# Mutations at the interface between a minibinder and a roadblock/LC7 protein

A binder for this site had to cover a helical surface rich in serine and alanine, interrupted by larger hydrophobic side chains and bordered by charges of both signs. Small residues offer little to grip, and burying polar groups costs them their water. The target was a roadblock/LC7 domain-containing protein from Streptomyces, and the binder was a 64-residue minibinder. All structures and binding effects described here were computed, not measured.

Target sequence: MSVPAYASVAEILAAVRVNVMGVSGTVLSTVDGLLVAADTESSHPESVAALSASAHSIAWRLAAETGGGALRELVTRSAGRHVVIEAVGERALLTVIGDEGLDMTGLGSELSDAVERLAAILRGDAPA

Starting binder: LEEQRREVIRQLEEFVDDPEWGQVARANIAHLELARNDPEFLRKALRIGRNGARVARKRVAERQ

Predicted structure:
Amino acid sequence: MSVPAYASVAEILAAVRVNVMGVSGTVLSTVDGLLVAADTESSHPESVAALSASAHSIAWRLAAETGGGALRELVTRSAGRHVVIEAVGERALLTVIGDEGLDMTGLGSELSDAVERLAAILRGDAPA
Amino acid sequence: LEEQRREVIRQLEEFVDDPEWGQVARANIAHLELARNDPEFLRKALRIGRNGARVARKRVAERQ
């Protein structure tokens, strides 16, 4: 029996948290706001999934309205927390939750790798 | 689509004061209001809002 998709997804989500300073959680969800998987203990992952979908949809529209083309990512910077939302393929979102010390440079490369791996799993191009 | 938008907003309004799900409900309602004159944008907002209402209803019921 091969490794199930959730174990592979779970490992990718955990790697972002472990490998990037300041990340406290990661949430994979559909673009329609349904939770797929999460690696977090202190957040409400279903509500994060729901809010991420609306925020990303509105941000996508804002980028289009201002002539920016396709949305690359959405970042919110708050007093004690940062949130980064990126698309995973056409149908999913990856949301990263970090504290004030979030290593944005380290996050960029690790997030790009995670998004590529997750997209491949969701397309069915990688082992479940 | 306008009738669907109003119905989903009505469903979400049930939760706007919920301490856990109020933020989701208010965000989904704002999204539906912003989208009312753009059918493709509205279809996306409808899918998101229906899911938000369904999840909120399930989780609120489980607290009982």

In the starting model, binder helix 2 ran along the target helix from Glu46 to Ile58. The binder's next loop and the start of helix 3 met target Arg61, and helix 3 continued past target Asp32 and Leu34 back to Glu46. Each mutant was made from, and compared with, the best design so far, called the incumbent. All mutations were in the binder.

## Helix 3 and its neighbours

The complex with the F41E mutant was predicted to be less tight than that with the incumbent. Binder Phe41 had rested against target Arg61, and glutamate kept that contact while adding a salt bridge. However, the binder shifted: despite new contacts elsewhere, its Trp21 left target Glu46 and its Val24 left target Ser47 and Ala50. The ion pair apparently did not repay this rearrangement.

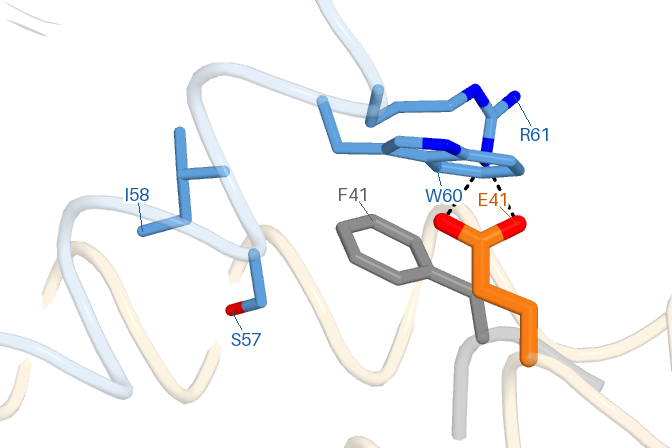
F41E beside target Ser57, Ile58, Trp60 and Arg61, with the old side chain gray, the new one orange and target residues blue. Dashes in these pictures mark polar contacts in a single prediction; the text goes by what most predictions agree on, which may be fewer bonds.

Predicted binding after F41T with N51I was greatly reduced. No reliable complex emerged, leaving the new contacts unknown. Isoleucine cannot make the side-chain hydrogen bond from binder Asn51 to the backbone of target Asp32, and threonine offers target Arg61 less surface than phenylalanine. Either loss could have been responsible.

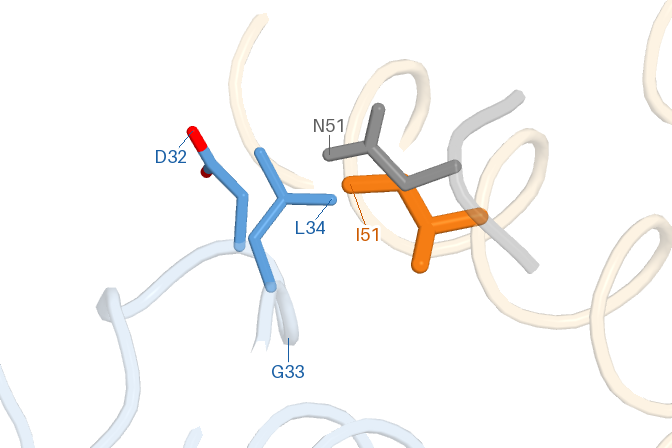
N51I beside target Asp32, Gly33 and Leu34.

For this binder, V55R hindered modelled binding. Binder Val55 had packed against target Glu46. Arginine formed a salt bridge there instead, but binder Arg59 lost its own bridge to the same carboxylate. The mutant seemingly gave up packing only to exchange one ion pair for another.

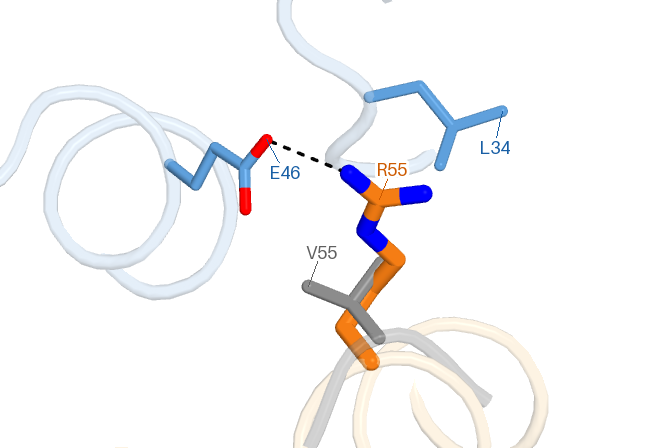
V55R beside target Leu34 and Glu46.

Carrying V24I and I48V, the binder was predicted to bind far worse than the incumbent and could not be placed with confidence. Its Val24 had fitted against target Ser47, Ala50 and Leu51, and its Ile48 against target Asp32 and Ala53. Each mutation added or removed just one carbon, suggesting that at least one position was sensitive to size.

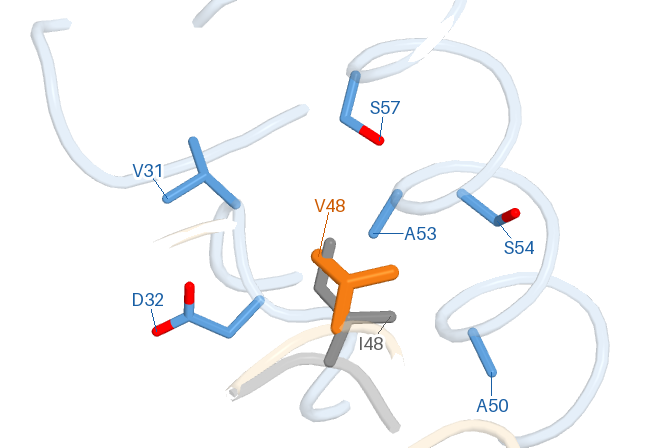
I48V among target Asp32, Ala50, Ala53 and Ser54.

## The serine-rich face and its borders

After N28A, the binder showed a computed gain in affinity, and this mutant became the incumbent. Binder Asn28 had hydrogen-bonded to target Ser54, which alanine only grazed. A buried hydrogen bond does not always repay the desolvation of an amide, and alanine favors a helix more than asparagine does. Both effects may have contributed.

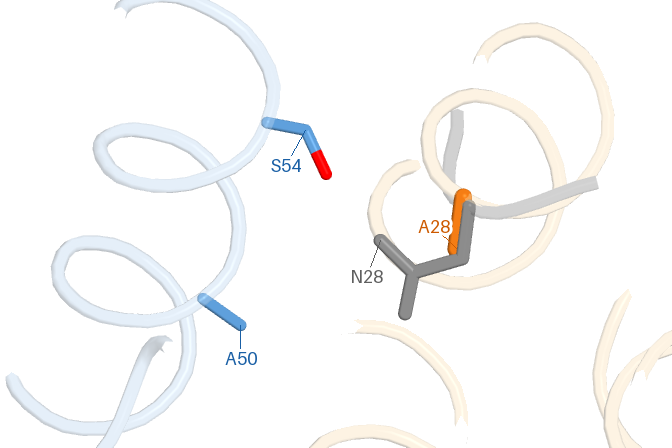
N28A beside target Ala50 and Ser54.

The verdict on R47F with I48V was much weaker predicted binding. Phenylalanine still lay against target Asp32 but could not keep the salt bridge made by binder Arg47. Binder Val48 retained the isoleucine's partners and added target Ser54, while binder His31 and Phe41 gained packing with target Ser57. The missing ion pair was a plausible cause, although the pairing did not isolate it.

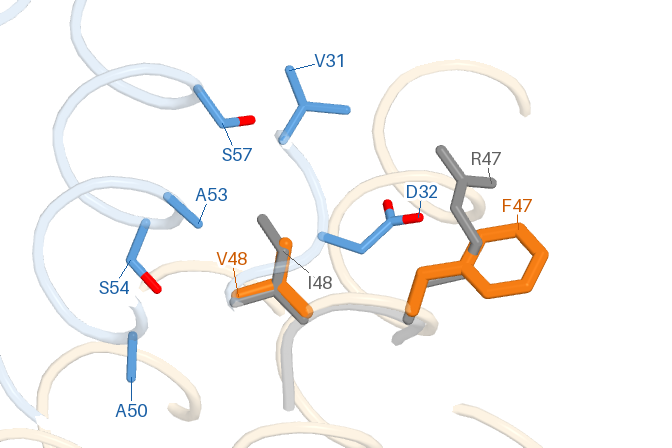
R47F and I48V near target Val31, Asp32, Ala53 and Ser54.

The complex with A27G and D38N was computed to be far less tight, and its geometry was uncertain. Neutralizing binder Asp38 removed the charge that had paired with target Arg61. Binder Ala27 had only skimmed target Leu51 and Ser54, but glycine there could also have loosened helix 2.

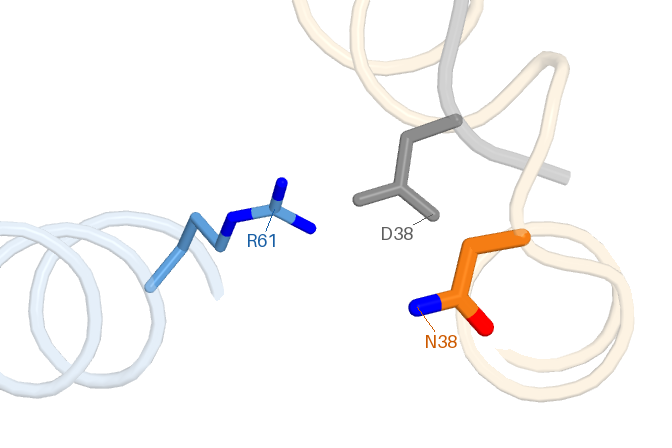
D38N beside target Arg61.

Modelled binding after W21G with Q23M fell sharply. The indole of binder Trp21 had covered target Glu46 and Ser47, whereas glycine made no lasting contact. Binder Met23, like the glutamine before it, hardly reached target Leu51. Loss of the large ring was the likelier explanation.

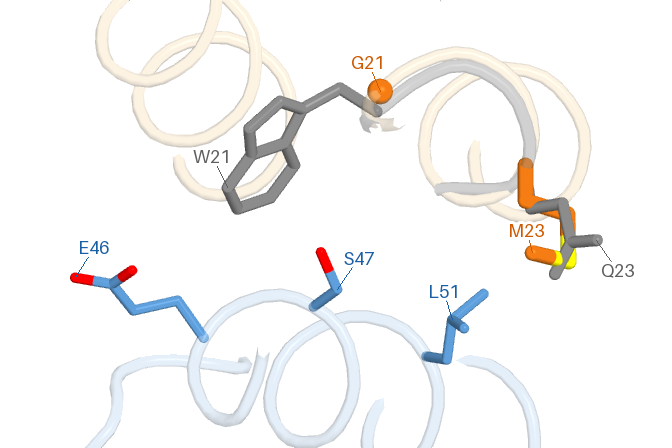
W21G and Q23M near target Glu46, Ser47 and Leu51.

For this binder, K44A with N51A severely hindered predicted binding, leaving no dependable bound structure. Binder Lys44 had only brushed target Ser57, while binder Asn51 had bonded to the backbone of target Asp32 and leaned on target Leu34. The contacts therefore cast more suspicion on N51A.

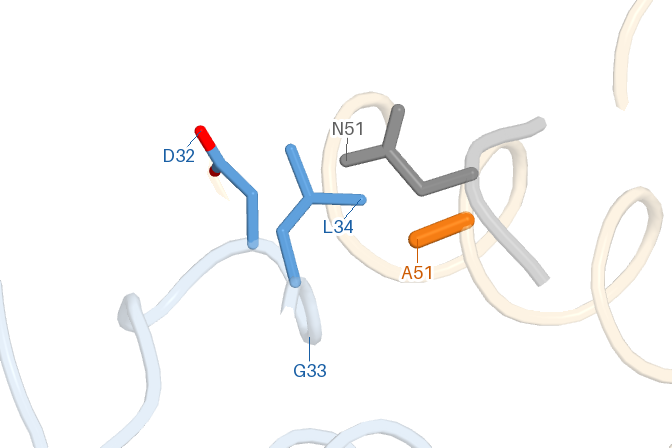
N51A beside target Asp32, Gly33 and Leu34.

## Contacts with target His44 and Ser57

Carrying E20S and F41E, the binder was expected to bind far worse. Binder Ser20 lost the glutamate's hydrogen bond and most of its contact with target His44. Binder Glu41 this time left target Arg61 to hydrogen-bond with target Ser57, and binder Asp38 lost its bridge to that arginine. Both ends of the interface thus appeared weakened.

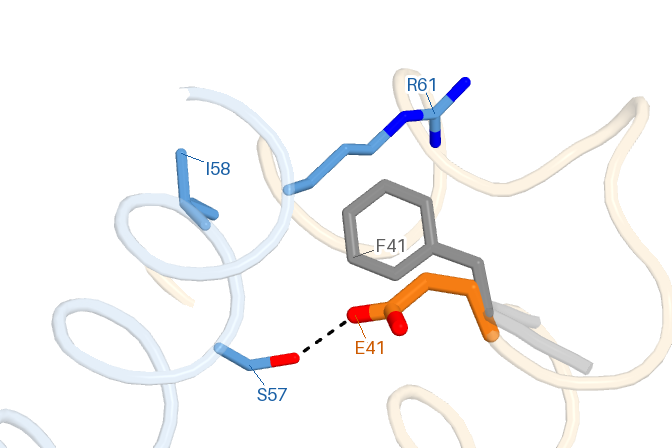
F41E beside target Ser57, Ile58 and Arg61.

After H31Q with R59Y, the binder showed a large loss of computed affinity and had no well-defined placement. Binder His31 had packed against target Ser54 and Ile58 while hydrogen-bonding to Ser57. Glutamine is polar but lacks the rigid ring, and tyrosine cannot replace the salt bridge from binder Arg59 to target Glu46. Their effects could not be separated.

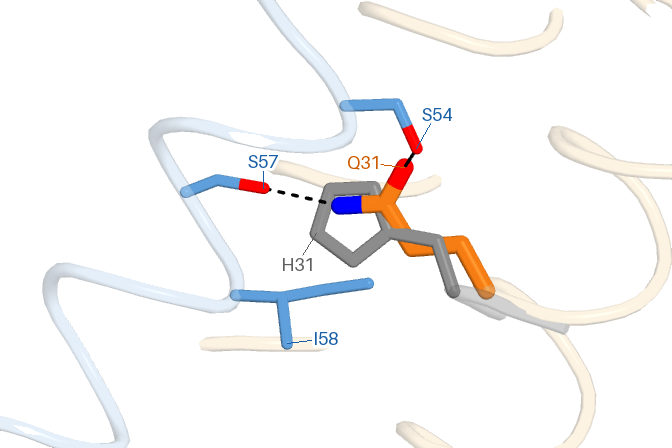
H31Q beside target Ser54, Ser57 and Ile58.

The prediction for E20P with H31F was much poorer binding, without a trustworthy model of the complex. Neither new side chain could supply the former hydrogen bonds to target His44 and Ser57, respectively. Proline may also have constrained the binder loop leading into helix 2.

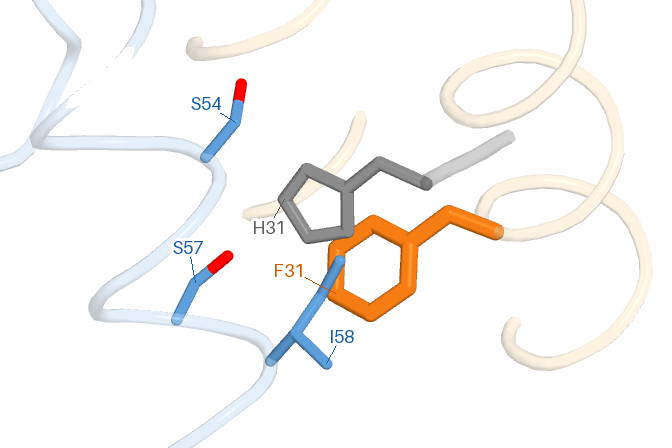
H31F beside target Ser54, Ser57 and Ile58.

The complex with E20Q and E40D was predicted to be tighter, and both mutations joined N28A in the incumbent. Binder Gln20 stayed against target His44 without the earlier hydrogen bond, and binder Phe41 gained contact with target Ser57. Binder position 40 had no persistent target partner before or after. A neutral amide may have been cheaper to desolvate, but the contacts did not clearly explain the gain.

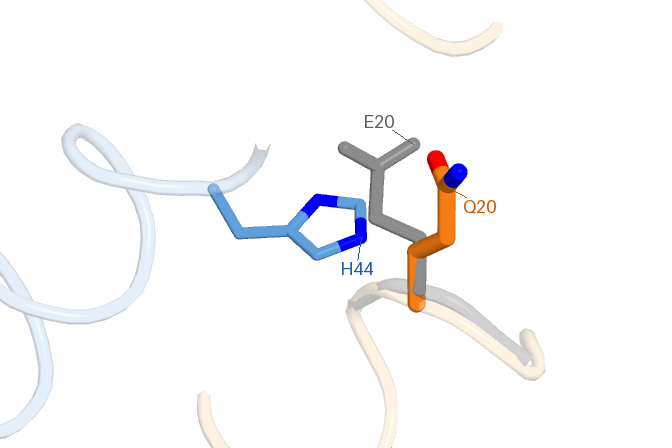
E20Q beside target His44.

Computed binding after K44A with G52A improved, and both were carried forward. Binder Ala44 remained in marginal contact with target Ser57, and binder Ala52 just reached target Ala50. Binder His31 gained a hydrogen bond and packing with target Ser54, although binder Val24 and Phe41 lost contact with target Ala50 and Ser57, respectively. The alanines may have steadied helix 3. Tolerance of K44A here further implicated N51A in the earlier loss.

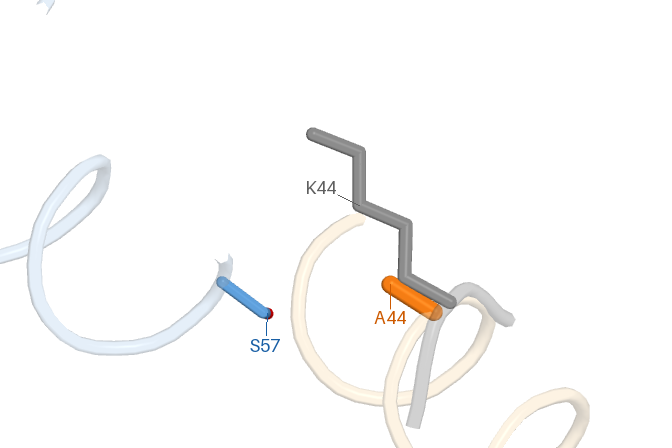
K44A beside target Ser57.

## The central helix and flanking loops of the target

For this binder, H31G strongly hindered predicted binding, and no convincing complex was obtained. Glycine removed the ring that had hydrogen-bonded to target Ser54 and Ser57 and lain against Ile58. This single mutation showed that binder position 31 mattered in itself, though greater helix flexibility may have added to the effect.

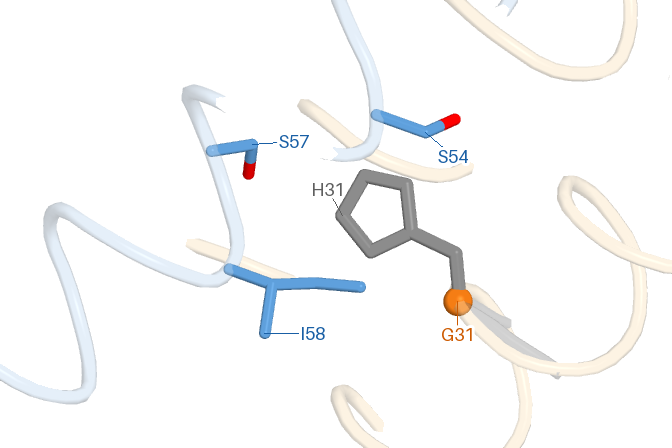
H31G, laid onto the earlier design's pose, beside target Ser54, Ser57 and Ile58.

Carrying F41R and I48V, the binder was modelled as binding far worse, with its orientation unresolved. Binder Phe41 had contacted target Ile58 and Arg61, so arginine may have brought like charges together. I48V had now appeared in three large losses, but never alone, so its share remained unknown.

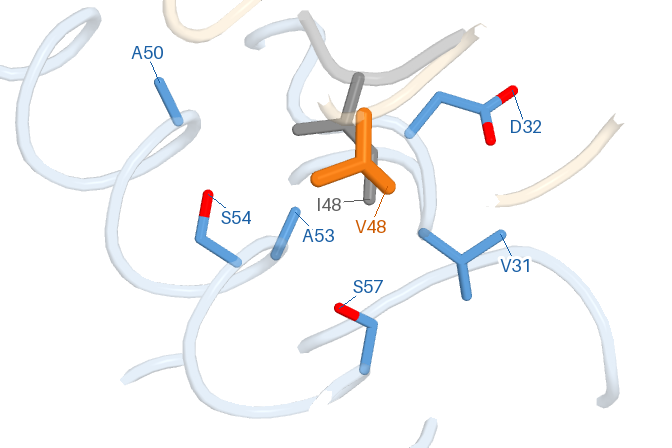
I48V among target Asp32, Ala50, Ala53 and Ser54.

After H31L with I48R, predicted affinity dropped steeply, and the binder could not be reliably positioned. Leucine could not hydrogen-bond to target Ser54 or Ser57. Arginine might in principle have paired with target Asp32, but was perhaps too long and polar for the space binder Ile48 had filled beside target Ala53.

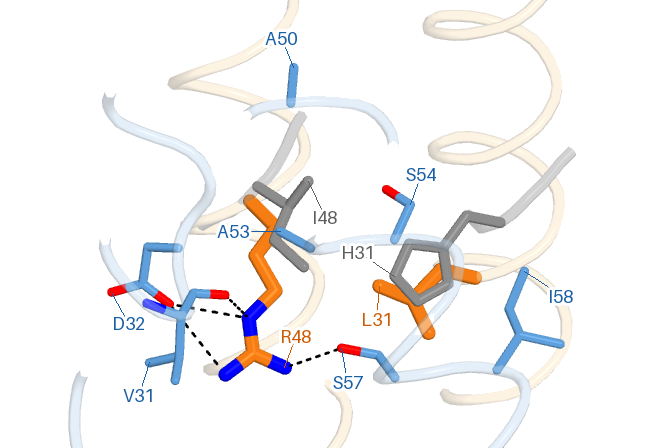
H31L and I48R near target Asp32, Ala53, Ser54, Ser57 and Ile58.

The result for Q20L with R47Y was weaker predicted binding. Binder Leu20 kept contact with target His44, and binder Tyr47 lay against target Asp32 without a salt bridge. As with R47F, an aromatic ring preserved packing but gave up charge pairing, which suggested a shared cause without proving it.

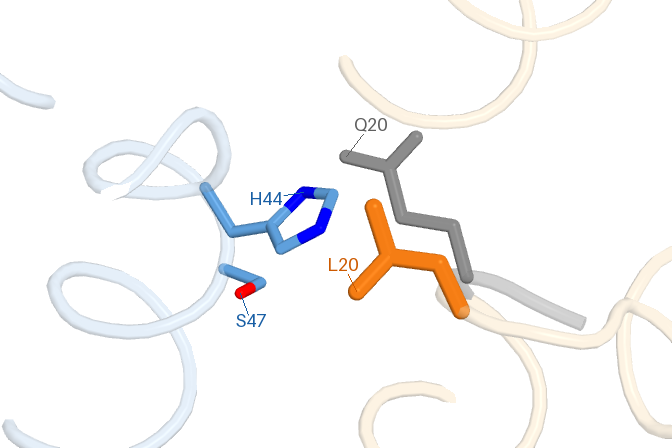
Q20L beside target His44 and Ser47.

## The interface as a whole

The best design carried E20Q, N28A, E40D, K44A and G52A. It had a confidently modelled interface and was predicted to bind far better than the starting binder.

Best design: LEEQRREVIRQLEEFVDDPQWGQVARAAIAHLELARNDPDFLRAALRIGRNAARVARKRVAERQ

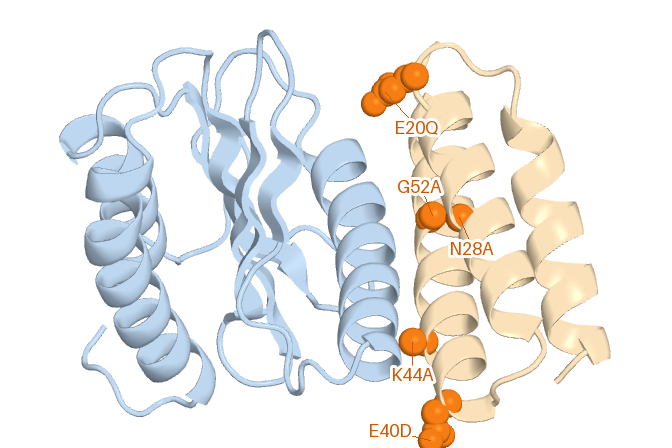
The whole complex, with the target pale blue, the binder pale orange and side chains that differ from the start as orange spheres.

The predictions favored a binder with histidine at position 31, hydrogen-bonding to target Ser54 and Ser57 while resting on Ile58, and asparagine at 51, reaching the backbone of target Asp32. Around these, they favored aromatic rings at binder positions 21 and 41 and closely fitting aliphatic groups at Val24, Ile48 and Val55. Complementary charges completed the interface, with binder Asp38, Arg47 and Arg59 facing target Arg61, Asp32 and Glu46, respectively. Many of these preferences were inferred from paired mutations.

Predicted gains came from modest changes around those contacts: alanine at binder position 28, alanines at 44 and 52 together, and Gln20 with Asp40. The predictions argued against putting glycine in helix 2, exchanging salt bridges for aromatic rings, or replacing well-packed hydrophobic residues with charged ones, even where a new ion pair could form.